# Interface mutations in a nanobody designed against a DUF5659 protein

The target is a DUF5659 domain-containing protein from an Elusimicrobiota bacterium: MGSGFFLVRMRMKEINGSTAVTYSTRDYWLAGALLAAGHKLLRLDWQSGRAFFVFNDLEKCEQAAGAYWAGTLKVSAKVFTDALRTLKDRLYGNGYDKSRP

The starting binder is a nanobody (VHH) of 120 residues: QVQLVESGGGLVQAGGSLRLSCAASGSILSAAYMGWYRQAPGKQREVVATSDSSGITNYADSVKGRFTISRDNDKNTVDLQMNNLKPEDTADYYCRAIYAADGSIYTQYWGQGTQVTVSS

A model of the two together, with the target as the first chain:
Amino acid sequence: MGSGFFLVRMRMKEINGSTAVTYSTRDYWLAGALLAAGHKLLRLDWQSGRAFFVFNDLEKCEQAAGAYWAGTLKVSAKVFTDALRTLKDRLYGNGYDKSRP
Amino acid sequence: QVQLVESGGGLVQAGGSLRLSCAASGSILSAAYMGWYRQAPGKQREVVATSDSSGITNYADSVKGRFTISRDNDKNTVDLQMNNLKPEDTADYYCRAIYAADGSIYTQYWGQGTQVTVSS
């Protein structure tokens, strides 16, 4: 299952201009798992209408995402459902889209 | 892919009422979330009223008791009944819909907006 892995590679936000230390994913469930595992959600970016969940620490998030797709990532069930609710609140907020002029 | 079309805006006297409507087309799925936002000249866009697919609604404090959001998931529409309108309600009103493909990928769409002007 490489969809999450592809999303990470395809979602490297900047190659030129700054050192990217962030991890980005479009996958809501993966983002919830990362949040529940203690990784810091920095922001939501909306690009061409699609939500991207942006976390700090690219390397640690890549390792956790790998474990998630392999089915070996362990998080508290309650913390996971709370994280999903937090992400919903962020998705439904003011809706500012940085991709718009 | 998805298109949102707003209607119902216009000029109205203070104390009057308007009903805005937003129809979503181009998707076989119901939106996970639909809402109304507004932007007055020189101000940031703000949330007015929202409704998710479960029928849970939220309102900005400034419109509670005066505005009612209603949603028809079968028609993919969301309406905003605006009563007791005040000059400070003057703004461009925008419909927003969020879709969740497979529950995992969230995409938002915005309408073009409809102008509401409340005089006096």

Numbering is sequential along each chain and follows no antibody scheme. All structures and binding effects described here are computed, and none is measured.

The site on the target brings together helical residues (Y28, W29, K88, L91 and Y92) and a stretch of strand and loop from W46 to A51. The starting binder meets it mainly through CDR3, whose residues 103 to 108 make backbone hydrogen bonds to target W29, Y28, A51 and G49. Binder Y33, R96 and I98 gather around target L91 and Y92. Each variant is compared with its parent, the best design up to that point.

## CDR3 against the target helices

Y106R replaces a CDR3 tyrosine that lies against target Y28, K88 and L91 and pairs its backbone with that of A51. If the binder undergoes this mutation, its complex with the target is predicted to form far less readily. The nanobody docks differently, with R106 touching target A70 instead. A flexible, charged side chain is probably a poor substitute for a ring in the largely nonpolar original site.

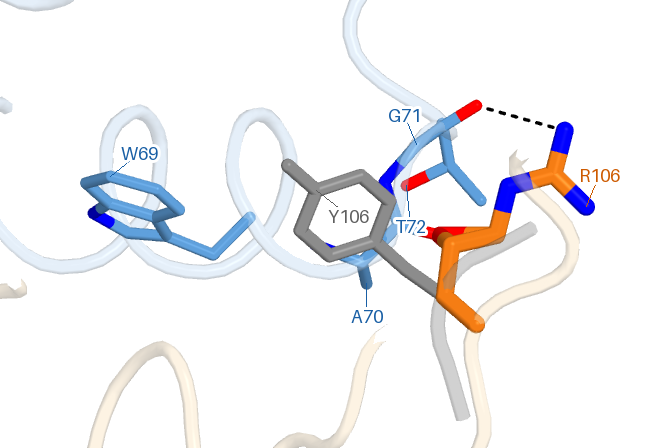
Y106R near target W69, A70, G71 and T72, with the old binder laid onto the new pose, the old side chain in gray, the new one in orange and target residues in blue. Here and below, any dashes link polar atoms that lie close in one sampled model; the discussion ignores those that don't recur across predictions.

G103F adds a ring to a CDR3 glycine whose backbone hydrogen-bonds to target W29. Modeling suggests that the binder loses affinity. F103 keeps the hydrogen bond but gains no packing. Glycine allows backbone angles that other residues resist, so the cost may lie in the shape of the loop.

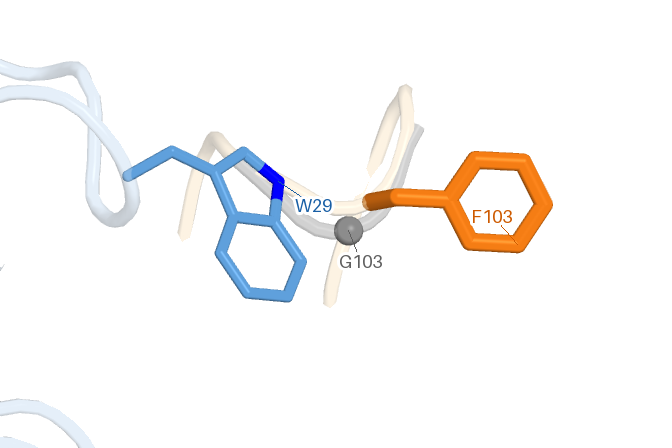
G103F beside target W29.

I98V shortens a CDR3 side chain that rests on target Y92. The variant is predicted to be about as effective a binder as the parent, and it is not carried forward. V98 still reaches Y92, which suggests that the extra carbon of isoleucine contributes little.

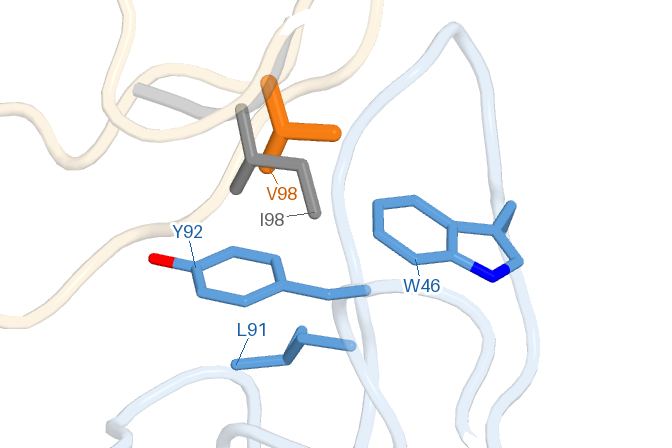
I98V with target W46, L91 and Y92.

## CDR2 and CDR3 around target Y92

D52R reverses the charge of a CDR2 residue that has no stable contact with the target. If it is applied, binding is expected to go up, and this variant becomes the parent. R52 forms a salt bridge with target D89 and lies against Y92. Elsewhere, binder R96 gains a hydrogen bond to the backbone of target Y92, and binder Q108 gains one to target D97. The likely benefit is that a long, positive side chain reaches and complements an acid that aspartate would tend to repel.

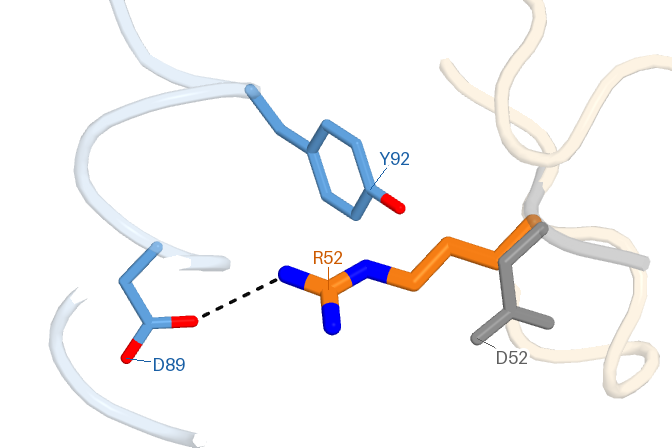
D52R with target D89 and Y92.

I98A/Y106A trims two CDR3 side chains. In the new parent, I98 touches target Y92, while Y106 touches Y28, L91 and Y92 and pairs with the A51 backbone. With both mutations, the complex is predicted to form far less readily. No reliable binding geometry emerges. Loss of nonpolar packing around target Y92 is a plausible cause, although the two mutations cannot be weighed separately.

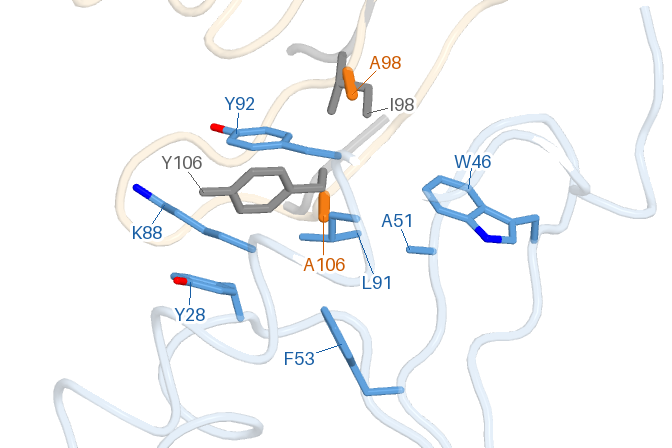
I98A/Y106A among target residues including Y28, A51, L91 and Y92.

R52Y puts an aromatic ring in place of the arginine that pairs with target D89 and leans on Y92. Modeling indicates a loss of affinity. Y52 preserves the packing on Y92 but not the salt bridge. Binder Y106 picks up a contact with target K88, while binder Q108 loses its bond to target D97. The comparison suggests that arginine's advantage comes from charge pairing more than from packing.

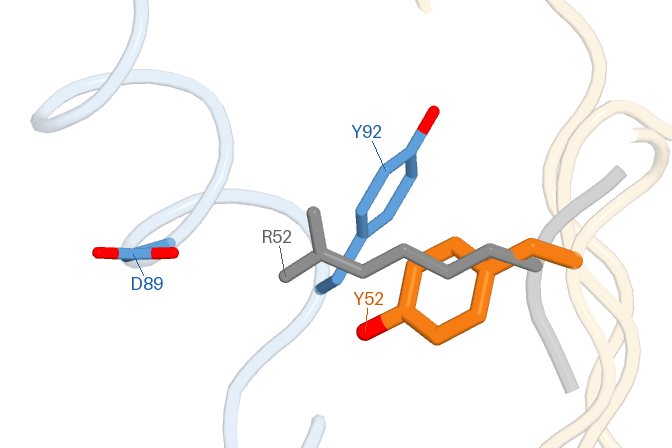
R52Y with target D89 and Y92.

## The backbone-paired stretch of CDR3

S104L/Q108Y alters two residues that pair their backbones with the target, S104 with Y28 and Q108 with G49. Q108 also packs against target W46 and G49 and hydrogen-bonds to D97. This variant is predicted to be a far weaker binder than the parent. It cannot be placed on the target with confidence. Bulkier side chains may obstruct the close approach that backbone pairing needs, but either mutation could be responsible.

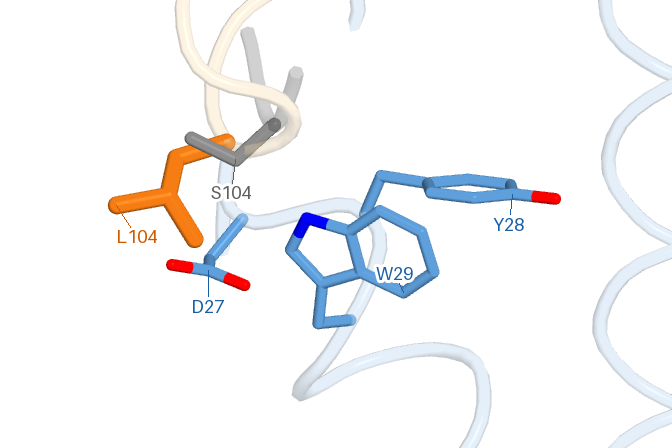
S104L near target D27, Y28 and W29, with the variant laid onto the parent's pose.

I98V/Y106E shortens the isoleucine on target Y92 and puts an acid in place of the ring that contacts Y28, L91 and Y92. With these mutations, binding is expected to fall sharply. The position of the nanobody is again uncertain. Because I98V alone is roughly neutral in the starting design, Y106E is the likelier cause. As with Y106R, a charged side chain seems unsuited to this aromatic and aliphatic surface.

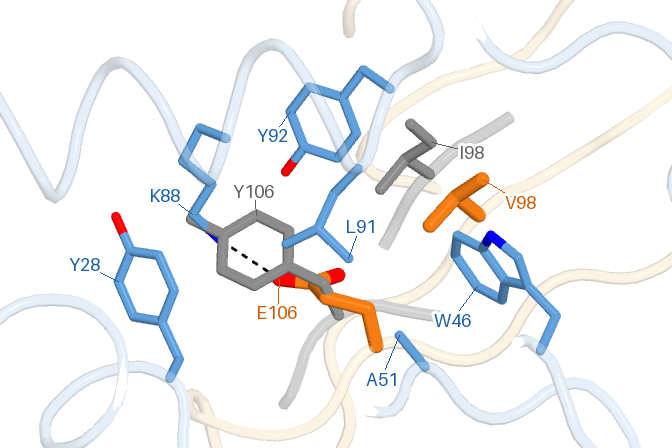
I98V/Y106E among target residues including Y28, K88, L91 and Y92.

## CDR1 and the end of the target helix

Y33K replaces a CDR1 ring that sits against target Y92. If the binder undergoes this mutation, the complex is predicted to form much less readily. K33 still touches Y92 and hydrogen-bonds to its backbone, although binder Q108 loses its bond to target D97. These contacts do not explain so large a loss. One possibility is that a flexible lysine supports target Y92 less well than a rigid ring does.

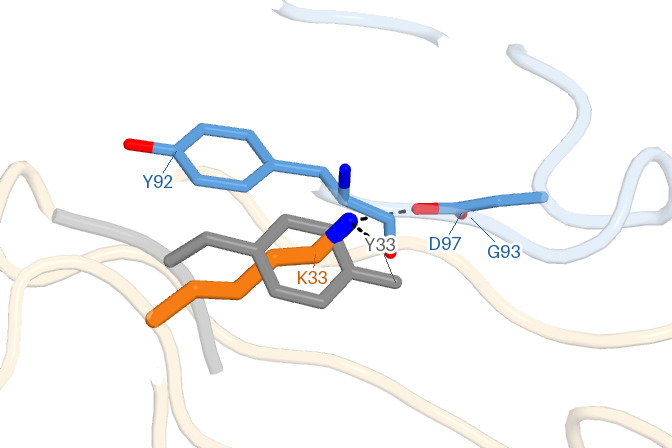
Y33K with target Y92, G93 and D97.

Y33D/R96K changes the same ring together with the CDR3 arginine that hydrogen-bonds to the backbone of target L91 and Y92. Modeling suggests a large loss of affinity. The binder shifts, with D33 touching Y92 and forming a salt bridge with target K88, while K96 only grazes Y92. Binder M34 and T50 gain contacts with target Y92, and binder Y106 with K88, but the bond from binder Q108 to D97 disappears. The new contacts apparently cannot offset the loss of the ring, the arginine or both.

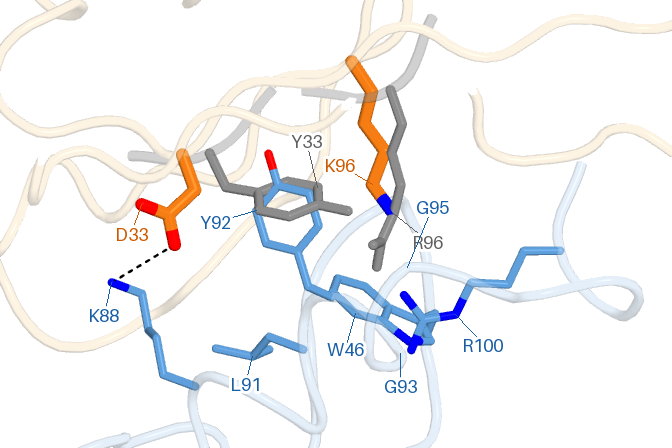
Y33D/R96K among target residues including K88, L91, Y92 and G93.

## Contacts around target W29 and G49

G103L/T107W enlarges two CDR3 residues: G103, whose backbone bonds to target W29, and T107, which rests on target G49. The variant is predicted to be a weaker binder than the parent. L103 loses the W29 bond and merely brushes target D27, while W107 contacts both G49 and R50. Binder Q108 also loses its bond to target D97. The result fits the preference for glycine suggested by G103F, but the effect of T107W is not isolated.

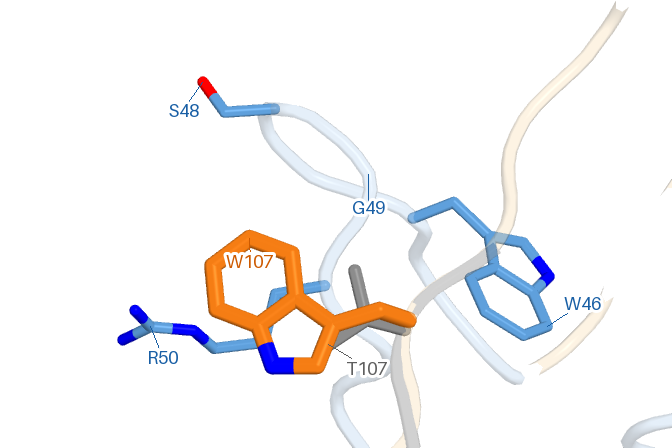
T107W with target W46, S48, G49 and R50.

Y33F/S104T removes the hydroxyl from the CDR1 ring on target Y92 and adds a methyl group to the serine paired with the backbone of target Y28. If both mutations are applied, binding is expected to rise, and this variant becomes the parent. F33 stays against Y92. T104 keeps the backbone pairing, packs against target D27 and W29, and hydrogen-bonds to W29, while binder R96 loses its bond to the Y92 backbone. Threonine's added contacts offer a plausible explanation, but neither mutation is tested alone, so the gain belongs to the pair.

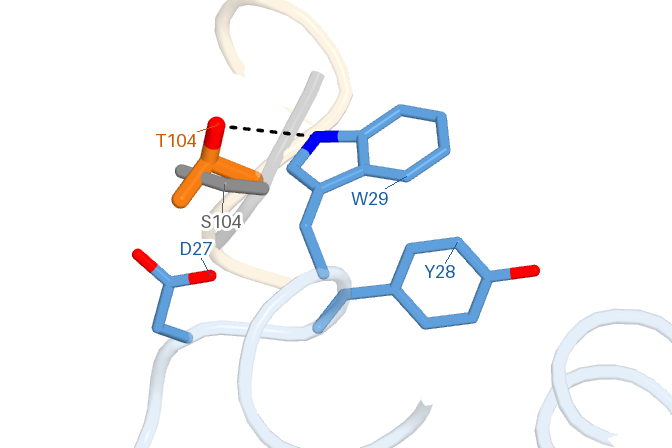
S104T with target D27, Y28 and W29.

Q108W places a large ring at the CDR3 position that packs against target W46 and G49 and pairs with the G49 backbone. With this mutation, the complex is predicted to form far less readily. No dependable arrangement of the two proteins is found. Together with S104L/Q108Y, this suggests that position 108 has little room for an aromatic side chain.

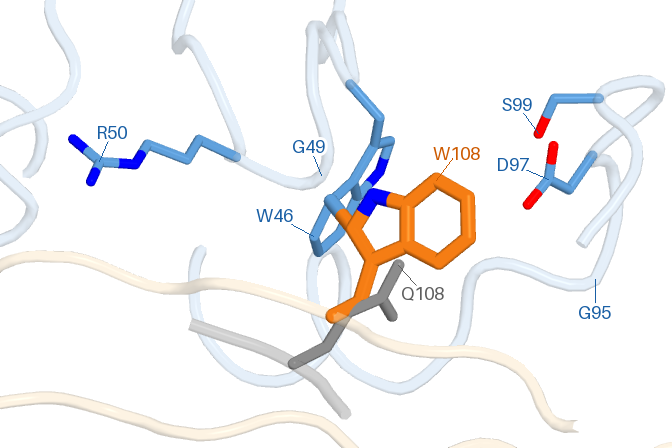
Q108W among target residues including W46, G49 and R50.

I105D introduces an acid where a CDR3 isoleucine lies against target R26 and R50. Modeling suggests that the binder loses affinity. D105 touches R26 and forms a salt bridge with it but no longer contacts R50. Its neighbor T104 loses both its packing on target D27 and its hydrogen bond to W29. The charge pair is probably worth less than nonpolar contact with both arginines and a well-seated loop.

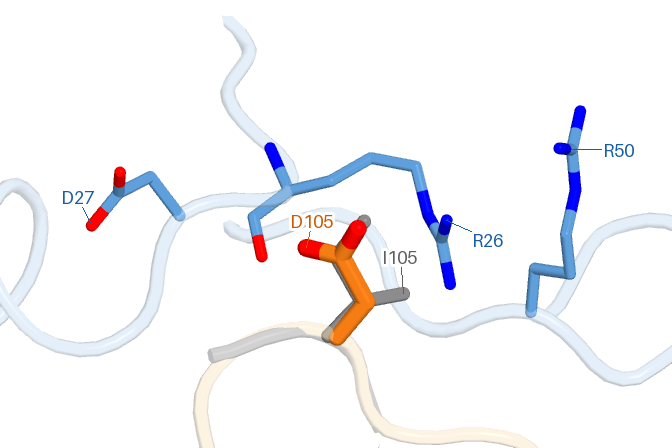
I105D with target R26, D27 and R50.

## The target L91 backbone and the CDR2 periphery

R96S shortens the CDR3 residue that hydrogen-bonds to the backbone of target L91. As a variant of the parent, it is predicted to be a far weaker binder. S96 makes no lasting contact with the target, and binder Q108 loses its packing on target G49. Arginine's reach and hydrogen-bonding head probably suit the free carbonyls at the end of the helix. Lysine likewise fails to keep this bond in Y33D/R96K.

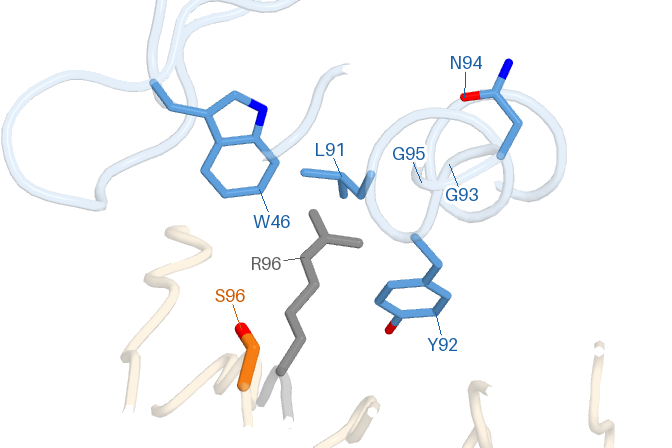
R96S among target residues including W46, L91, Y92 and G93.

N58K adds a positive charge at a CDR2 position with no persistent target contact. If it is applied, binding is expected to stay about flat, and the parent is retained. K58 also makes no stable contact, probably because it lies too far from the target.

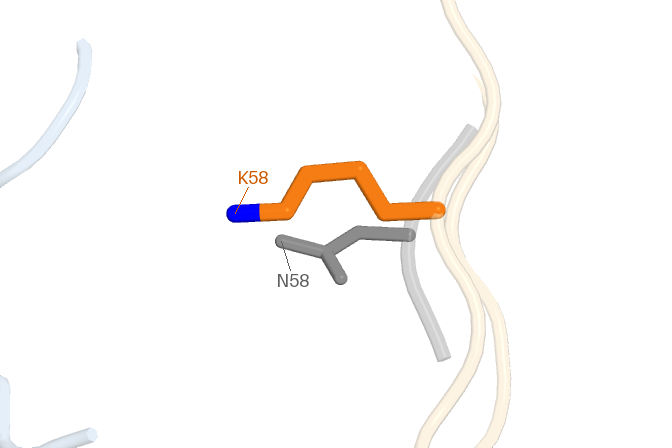
N58K, with no target residue close enough to be drawn.

## The resulting interface

The best design overall is Y33F/D52R/S104T: QVQLVESGGGLVQAGGSLRLSCAASGSILSAAFMGWYRQAPGKQREVVATSRSSGITNYADSVKGRFTISRDNDKNTVDLQMNNLKPEDTADYYCRAIYAADGTIYTQYWGQGTQVTVSS

It is predicted to bind far better than the starting design, and its interface is modeled with confidence. Framework residues also take part. Binder Y37 hydrogen-bonds to the backbone of target G93 and touches N94, binder R45 bonds to the backbone of target G95, and binder W110 rests on that same glycine.

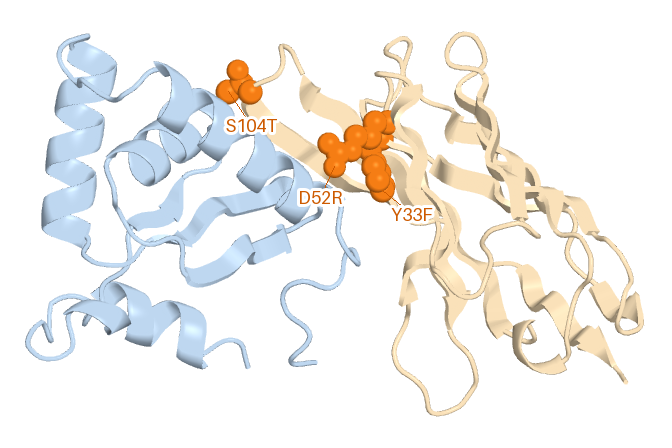
The whole final complex, with the target in pale blue, the binder in pale orange and the side chains changed by Y33F/D52R/S104T as orange spheres.

The predictions favor a binder that surrounds target Y92 with nonpolar side chains: an aromatic ring at 33, isoleucine or valine at 98, and a tyrosine at 106 that also reaches target Y28 and L91. They favor arginine at 52, opposite target D89, and at 96, against the backbone of target L91. Along CDR3, they prefer residues that preserve backbone bonding to the target: glycine at 103, threonine at 104 (tested only with F33), isoleucine at 105 and glutamine at 108.

They disfavor charged side chains at binder positions 33 and 106, an acid at 105, added bulk at 103 or 108, and a short side chain at 96. In these models, a new salt bridge accompanies better binding when it adds to the existing packing, but not when it takes the place of an aromatic or aliphatic side chain.